Minibinder mutations against a VapC family toxin

The surface covered by the binder was a mostly helical patch with a short adjoining loop, where exposed hydrophobic side chains lay among charged and polar ones. It belonged to a type II toxin-antitoxin system VapC family toxin from the TACK group. Every structure and effect on binding described here came from computation, not experiment.

Target sequence: MKNSEKKMNRRIYDTRFLVEAIYSENSDFQKKAEAEKKNREKYVSVLALHELYRLTLSREGRETAKLRISLLKQTFKVVPVDEKVAELSAELRQKYQLSMGDSMIAATASILNAVCISDDPHFQQIKEIKTSWIN

Starting minibinder, 72 residues: SRRIAVRRLVRDMIEFFEKALEEIAASPDPDSEENRRSTVTMRSLIRELRSLDPDDTAALRRLIREVLAFAQ

Modelled complex:
């Protein structure tokens, strides 16, 4: 079904991916990250936005940090933590003994039917989501 | 490193304007007064970004403020 195929093209990214895309000197990672940005519906949690802004605010100042968030929104759709995400994340946190951050990301991925792009093994046990990495 | 991050930011700012210019060119009304004014300003900012010394912190901060005004 076309709606199912569209939803399987969705990707949600954790904070580490965003930070490495900006600051990593690893050219192999940068090449793969640039390729990953194309031809997908790309999502990030507002929690990842918070962590990225906090880090860039500290390193580069308010004006640069605000610009980086504006540019992020050009590429990624920012997903808020609404009541539905909050409730599902609490269930997943209890079921899999996750951190609050991981549970929020997993809940968001499940609700969106998006593949979670992370190399964190905590996501691999979660039956409600698909996980992949940029290798 | 900071220098690499700045070069990537400058590249991203240029790409932001280049995409906006392509959208204007493909619009139903590319020569409207508003679109002509925006085109002139964006092209000027692209030229400044391309010539920017990444170590010129004052120039970088000024250009970031200019891009923010468009991105808001």
């Amino acid at each position: 079904m076309k709606n199912s195929e569209k939803k399987m093209n969705r990707r949600i990214y954790d904070t580490r991916f965003l930070v490495e895309a900006i600051y990593s000197e690893n050219s192999d990672f940068q090449k793969k990250a640039e390729a990953e940005k194309k031809n997908r519906e790309k999502y990030v949690s507002v929690l990842a936005l918070h962590e990225l802004y906090r880090l860039t605010l500290s390193r580069e100042g308010r004006e640069t940090a605000k610009l980086r968030i504006s540019l992020l929104k050009q590429t990624f759709k920012v997903v808020p933590v609404d009541e539905k995400v909050a409730e599902l994340s609490a269930e997943l946190r209890q079921k899999y003994q996750l951190s609050m951050g991981d549970s929020m990301i997993a809940a968001t991925a499940s609700i969106l039917n998006a593949v979670c792009i992370s190399d964190d093994p905590h996501f691999q046990q979660i039956k409600e989501i698909k996980t992949s990495w940029i290798n | 490193s900071r220098r690499i991050a700045v070069r990537r930011l400058v590249r991203d700012m240029i790409e932001f304007f280049e995409k906006a210019l392509e959208e204007i060119a493909a619009s139903p009304d590319p020569d409207s007064e508003e679109n002509r004014r925006s085109t002139v300003t964006m092209r000027s900012l692209i030229r400044e970004l391309r010539s920017l010394d990444p170590d010129d912190t004052a120039a970088l901060r000024r250009l970031i403020r200019e891009v923010l005004a468009f991105a808001q």

The binder faced the target with helices 1 and 3. Helix 1 ran from the target's Tyr23 and Glu25 toward its Gln74, helix 3 lay along the target's Glu63 and Thr64, and both met over the target's Leu67. All mutations were in the binder, and each step started from the best design so far. Residues below are the binder's unless assigned to the target.

When tryptophan in place of Arg65 was modeled, the complex was destabilized relative to the starting design. Arg65, on helix 3, had rested against the target's Glu63 and formed a salt bridge with it. The neutral tryptophan only grazed that glutamate, so the lost charge pairing was the likely cost.

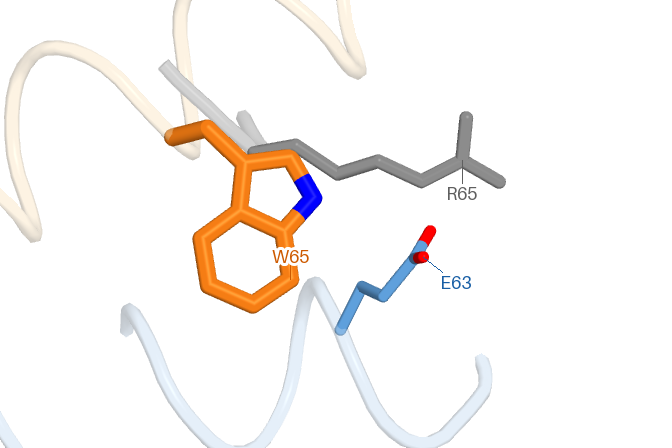
Tryptophan in place of Arg65 beside the target's Glu63, with the old side chain gray, the new one orange and the target residue blue. Only one of the repeated predictions is pictured each time, with dashes for its possible hydrogen bonds; the text follows the consensus of the predictions, so the two can differ.

The next step combined glutamine in place of Arg8, methionine in place of Leu9 and phenylalanine in place of Ile64, and predicted binding worsened greatly. Arg8 had hydrogen-bonded to the target's backbone at Ile22 and Ser24, while Leu9 and Ile64 both touched its Leu67. The variant could not be placed reliably, leaving the responsible mutation unknown.

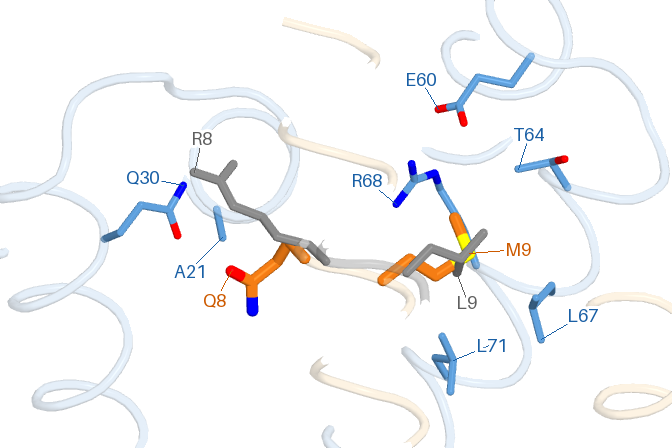
Glutamine in place of Arg8 and methionine in place of Leu9, with the target's Gln30, Leu67 and Arg68.

For isoleucine in place of Leu9, tyrosine in place of Phe16 and leucine in place of Ile64, the prediction was sharply reduced binding. The original residues had lined the target helix running from Glu63 to Gln74. Although each exchange was conservative, no dependable pose emerged, which suggested sensitivity to side-chain shape somewhere along this strip.

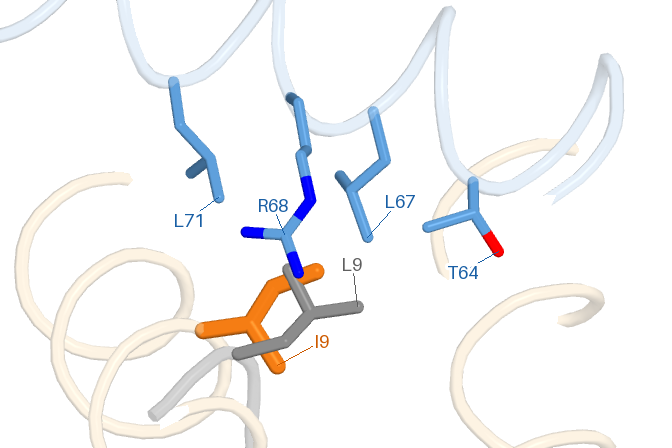
Isoleucine in place of Leu9, with the target's Thr64, Leu67, Arg68 and Leu71.

The variant with isoleucine in place of Ala5 was predicted to perform far better than the best design so far. Ala5, early in helix 1, had touched the target's Tyr23 and made a backbone hydrogen bond to its Arg68. Isoleucine kept only the tyrosine contact, but its larger hydrophobic side chain probably covered the ring more fully. This mutation was carried forward.

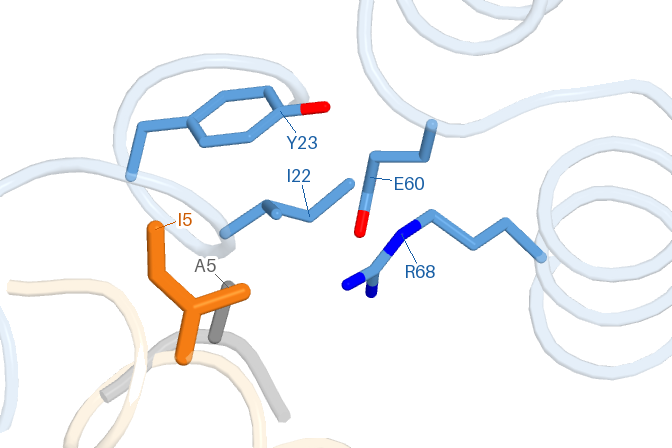
Isoleucine in place of Ala5, with the target's Ile22, Tyr23, Glu60 and Arg68.

When threonine in place of Ile5, glutamine in place of Leu9 and serine in place of Met13 were modeled, the complex was strongly destabilized. The side chains facing the target's Tyr23 and Leu67 from helix 1 became polar, and the binder's placement became uncertain. Loss of hydrophobic burial was a plausible cause.

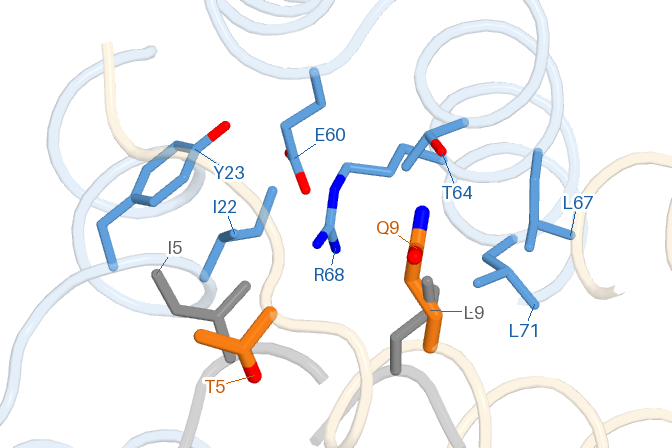
Threonine in place of Ile5 and glutamine in place of Leu9, overlaid on the earlier pose with the target's Tyr23 and Leu67.

With arginine in place of Lys19, predicted binding held about level. Lysine had leaned on the target's Gln74 and hydrogen-bonded to its backbone. Arginine kept the packing without the bond, and Ile4 lost contact with the target's Glu25. Neither loss seemed to matter much, and the mutation was not kept.

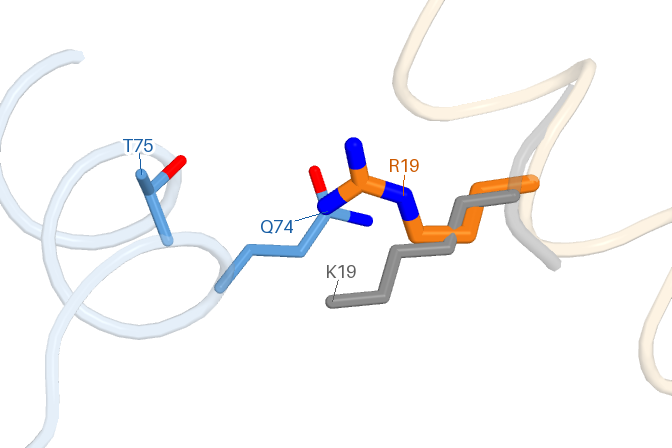
Arginine in place of Lys19, with the target's Gln74 and Thr75.

For glycine in place of Leu9, the computed result was much weaker binding. Leucine had sat against the target's Leu67, and without it the binder found no well-defined position. Glycine both removes a side chain and makes a helix less stable, and either effect could have contributed.

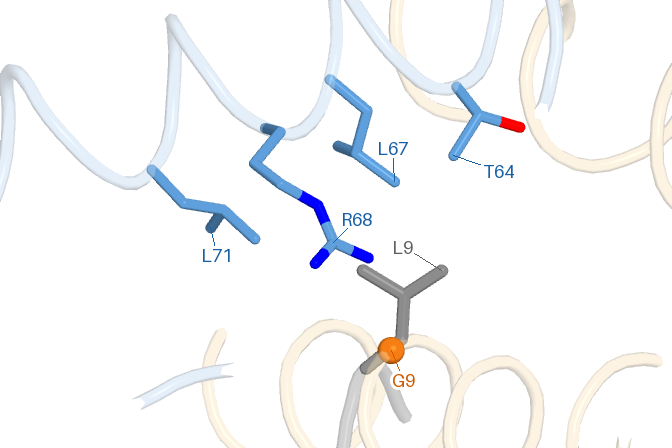
Glycine in place of Leu9, with the target's Thr64, Leu67, Arg68 and Leu71.

A variant carrying tryptophan in place of both Arg8 and Leu9, plus histidine in place of Arg61, was predicted to perform far worse than the best design so far. Arg61 had only brushed the target's Glu63, whereas Arg8 and Leu9 were firmly engaged. The large rings may not have fitted, but no trustworthy pose was available to show this.

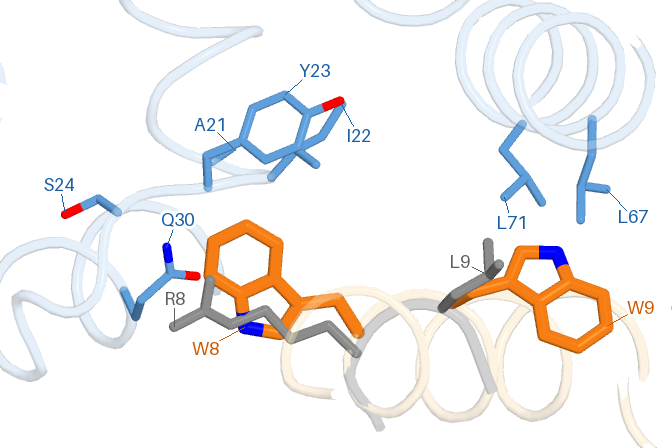
Tryptophan in place of Arg8 and Leu9, overlaid on the earlier pose with the target's Ile22, Ser24, Gln30 and Leu67.

Modeling tyrosine in place of Asp12 gave a less stable complex. Asp12, on helix 1, had formed a salt bridge with the target's Lys37 while lying near its like-charged Glu34. Tyrosine hydrogen-bonded to that glutamate, but the bridge disappeared, as did one from Arg11 to the target's Glu34. These losses apparently outweighed the relief of nearby repulsions.

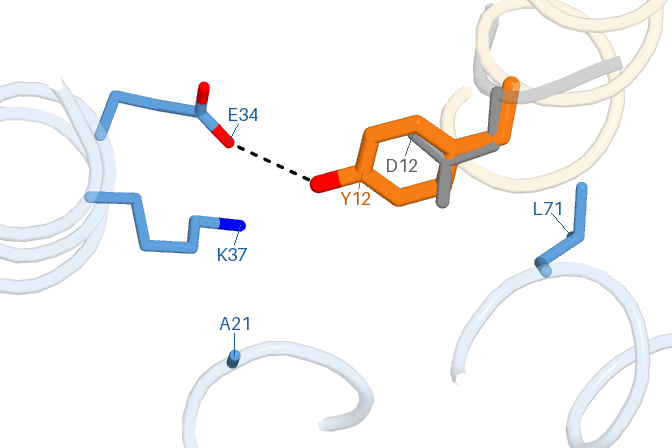
Tyrosine in place of Asp12, with the target's Ala21, Glu34, Lys37 and Leu71.

Another step brought isoleucine in place of Leu9 and arginine in place of both Met13 and Leu68, and predicted binding fell steeply. All the replaced residues had contacted the target's Leu67. Putting charges around that hydrophobic side chain was probably unfavorable, though the pose was unresolved and the change at position 9 could also have been responsible.

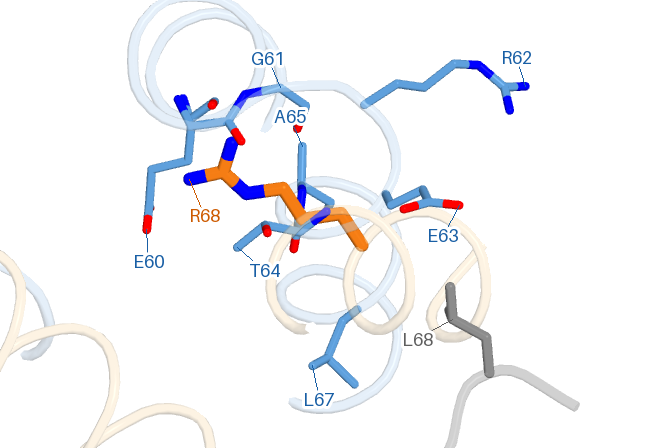
Arginine in place of Leu68, overlaid on the earlier pose with the target's Glu60, Glu63, Thr64 and Leu67.

For glycine in place of Glu15, glutamate in place of Ile64 and alanine in place of Val67, the prediction was reduced binding. Positions 64 and 67 still touched the target's Leu67, and Glu64 and Arg61 gained hydrogen bonds to its Thr64. However, positions 12 and 15 lost their salt bridges to the target's Lys37, and Leu68 left its Leu67. The new polar contacts seemingly did not compensate.

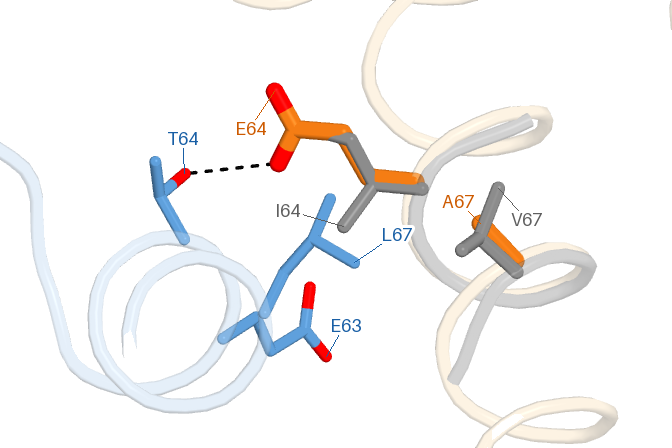
Glutamate in place of Ile64 and alanine in place of Val67, with the target's Glu63, Thr64 and Leu67.

The variant with lysine in place of Arg8, leucine in place of Arg11 and tyrosine in place of Arg61 was expected to bind far worse than the best design so far. Lysine bonded to the target's backbone at Ala21 instead of Ile22 and Ser24. Tyr61 settled against the target's Glu63, but helix 1 lost its salt bridges to the target's Glu34 and Lys37. This thinner polar network was the likely cause.

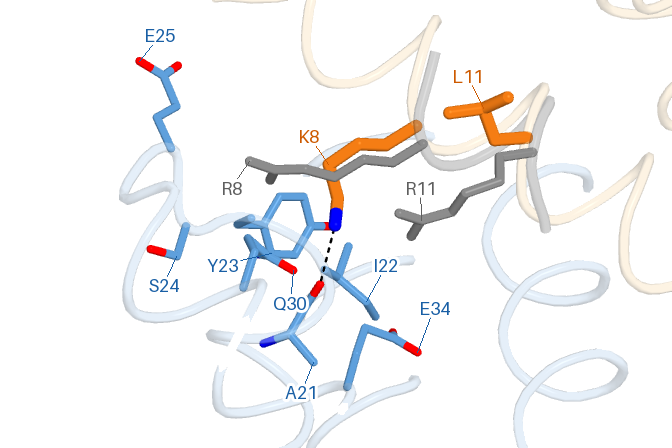
Lysine in place of Arg8 and leucine in place of Arg11, with the target's Ala21, Ile22, Ser24 and Glu34.

When leucine in place of Ile4, arginine in place of Ser44 and glutamine in place of Leu68 were modeled, the complex was stabilized. Gln68, on helix 3, traded leucine's packing for a hydrogen bond to the target's Ser70. Leu4 only skimmed the target's Glu25, position 44 on helix 2 made no lasting contact, and Leu9 eased away from the target's Leu67. The new bond may have helped, but no mutation was tested alone. All three were carried forward.

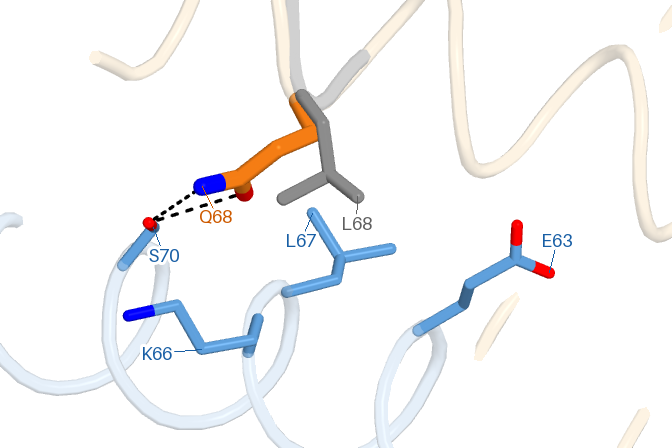
Glutamine in place of Leu68, with the target's Glu63, Lys66, Leu67 and Ser70.

With histidine in place of Arg8, predicted binding worsened severely. The shorter side chain still reached the target's Ile22 backbone and Gln30 but no longer bonded to its Ser24. Asp12 and Glu15 also lost their salt bridges to the target's Lys37, suggesting that arginine helped position this stretch of helix 1.

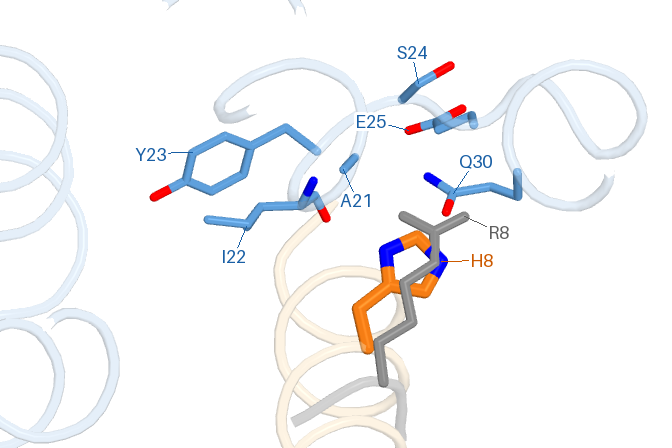
Histidine in place of Arg8, with the target's Ile22, Ser24 and Gln30.

For arginine in place of Ile5, valine in place of Leu9 and leucine in place of Arg61, the computed result was greatly reduced binding. The mutations replaced the hydrophobic partner of the target's Tyr23, shortened the lightly engaged Leu9 and removed the charge that now paired with the target's Glu63. The variant's placement was too uncertain to show which mattered.

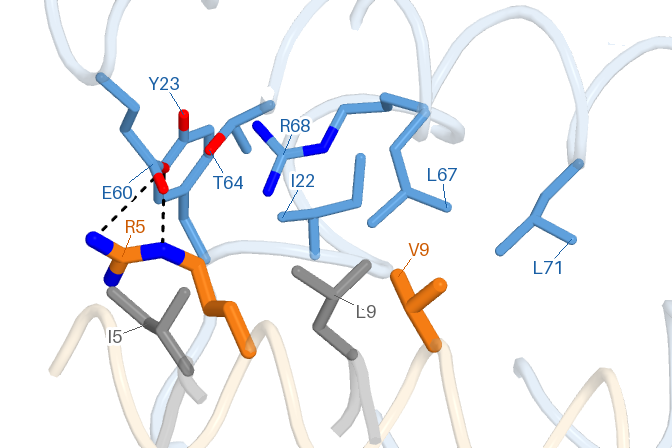
Arginine in place of Ile5 and valine in place of Leu9, with the target's Tyr23, Glu60, Leu67 and Arg68.

A variant with tyrosine in place of both Leu4 and Leu9, and asparagine in place of Glu15, was predicted to perform far worse than the best design so far. Leu9 had sat loosely among the target's Thr64, Leu67, Arg68 and Leu71, and Glu15 had paired with its Lys37. A ring at position 9 may have been too bulky, although no reliable pose supported that reading.

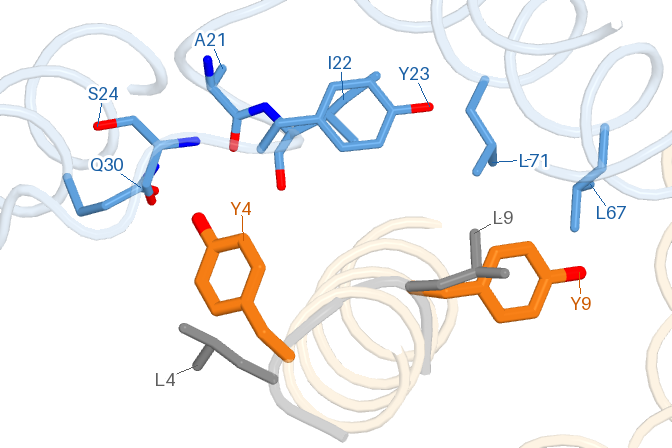
Tyrosine in place of Leu9 and Leu4, overlaid on the earlier pose with the target's Tyr23, Leu67 and Leu71.

When glutamate in place of Gln72 was modeled, the complex was essentially unaffected. Neither residue kept contact with the target from the binder's terminal loop, so the added charge presumably had little to act on. Glutamine was retained.

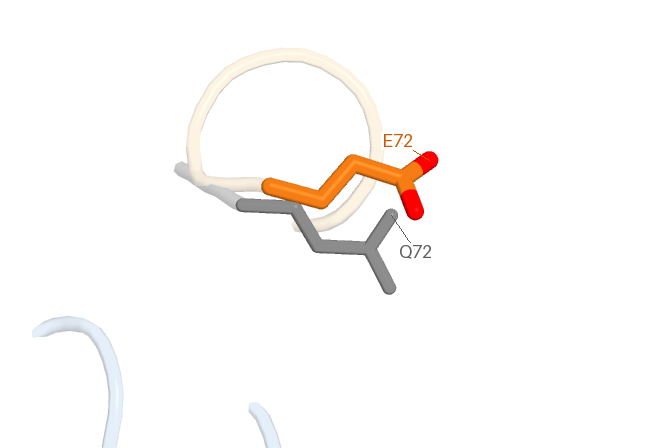
Glutamate in place of Gln72, with no target residue near enough to be drawn.

With glutamine in place of Arg8 as the sole mutation, predicted binding dropped sharply. Glutamine preserved the hydrogen bonds to the target's backbone at Ile22 and Ser24 but leaned on its Tyr23 instead of Gln30. Ile5 and Leu9 gained packing, while Glu15 lost its bridge to the target's Lys37 and Lys19 its bond to the target's Gln74. The contacts did not fully explain so large a drop, and arginine's combination of length, shape and charge may have mattered.

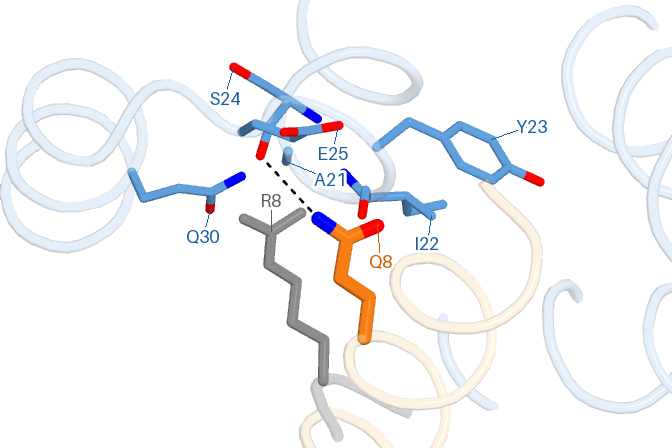
Glutamine in place of Arg8, with the target's Ile22, Tyr23, Ser24 and Gln30.

For aspartate in place of Glu15, methionine in place of Phe17 and serine in place of Ala20, the prediction was enhanced binding. None of the new helix 1 residues steadily touched the target. Position 15 gave up both its bridge to the target's Lys37 and its closeness to the like-charged Glu34 there. A hydrogen bond to the target's Gln74 now came from the backbone of Ala71 instead of Lys19, and Val67 left the target's Leu67. Less repulsion or a small repositioning may have helped, but the cause remained unclear. All three mutations were kept.

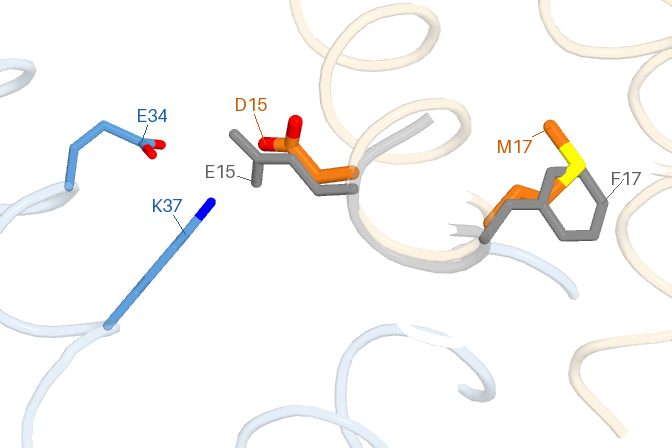
Aspartate in place of Glu15 and methionine in place of Phe17, with the target's Glu34 and Lys37.

That step produced the best design overall, which had a confidently modeled interface and was predicted to bind far better than the start. Its new residues were Leu4, Ile5, Asp15, Met17, Ser20, Arg44 and Gln68.

Final sequence: SRRLIVRRLVRDMIDFMEKSLEEIAASPDPDSEENRRSTVTMRRLIRELRSLDPDDTAALRRLIREVQAFAQ

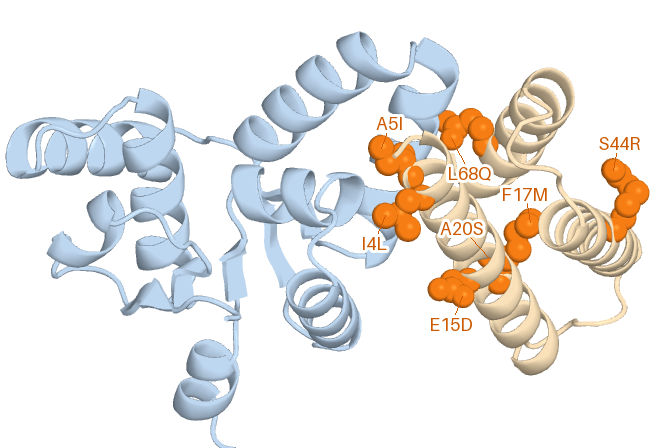
The whole final complex, with the target pale blue, the binder pale orange and the side chains that differ from the start as orange spheres.

On helix 1, the predictions favored isoleucine at position 5 against the target's Tyr23, arginine at 8 reaching its backbone at Ile22 and Ser24, leucine at 9 beside its Leu67 and Arg68, and aspartate at 12 paired with its Lys37. On helix 3, they favored arginine at 65 opposite the target's Glu63. Single mutations supported each of these choices. Evidence from combined mutations was weaker, but pointed to hydrophobic residues at 13 and 64 around the target's Leu67, arginines at 11 and 61 for its Glu34 and Glu63, and glutamine at 68 for its Ser70.

The predictions disfavored every tested variant that replaced Arg8 or Leu9, as well as combinations that put polar or charged residues at 5, 13 or 64. They also disfavored trading the salt bridges at 12 or 65 for aromatic rings, whereas the bridge at 15 appeared dispensable.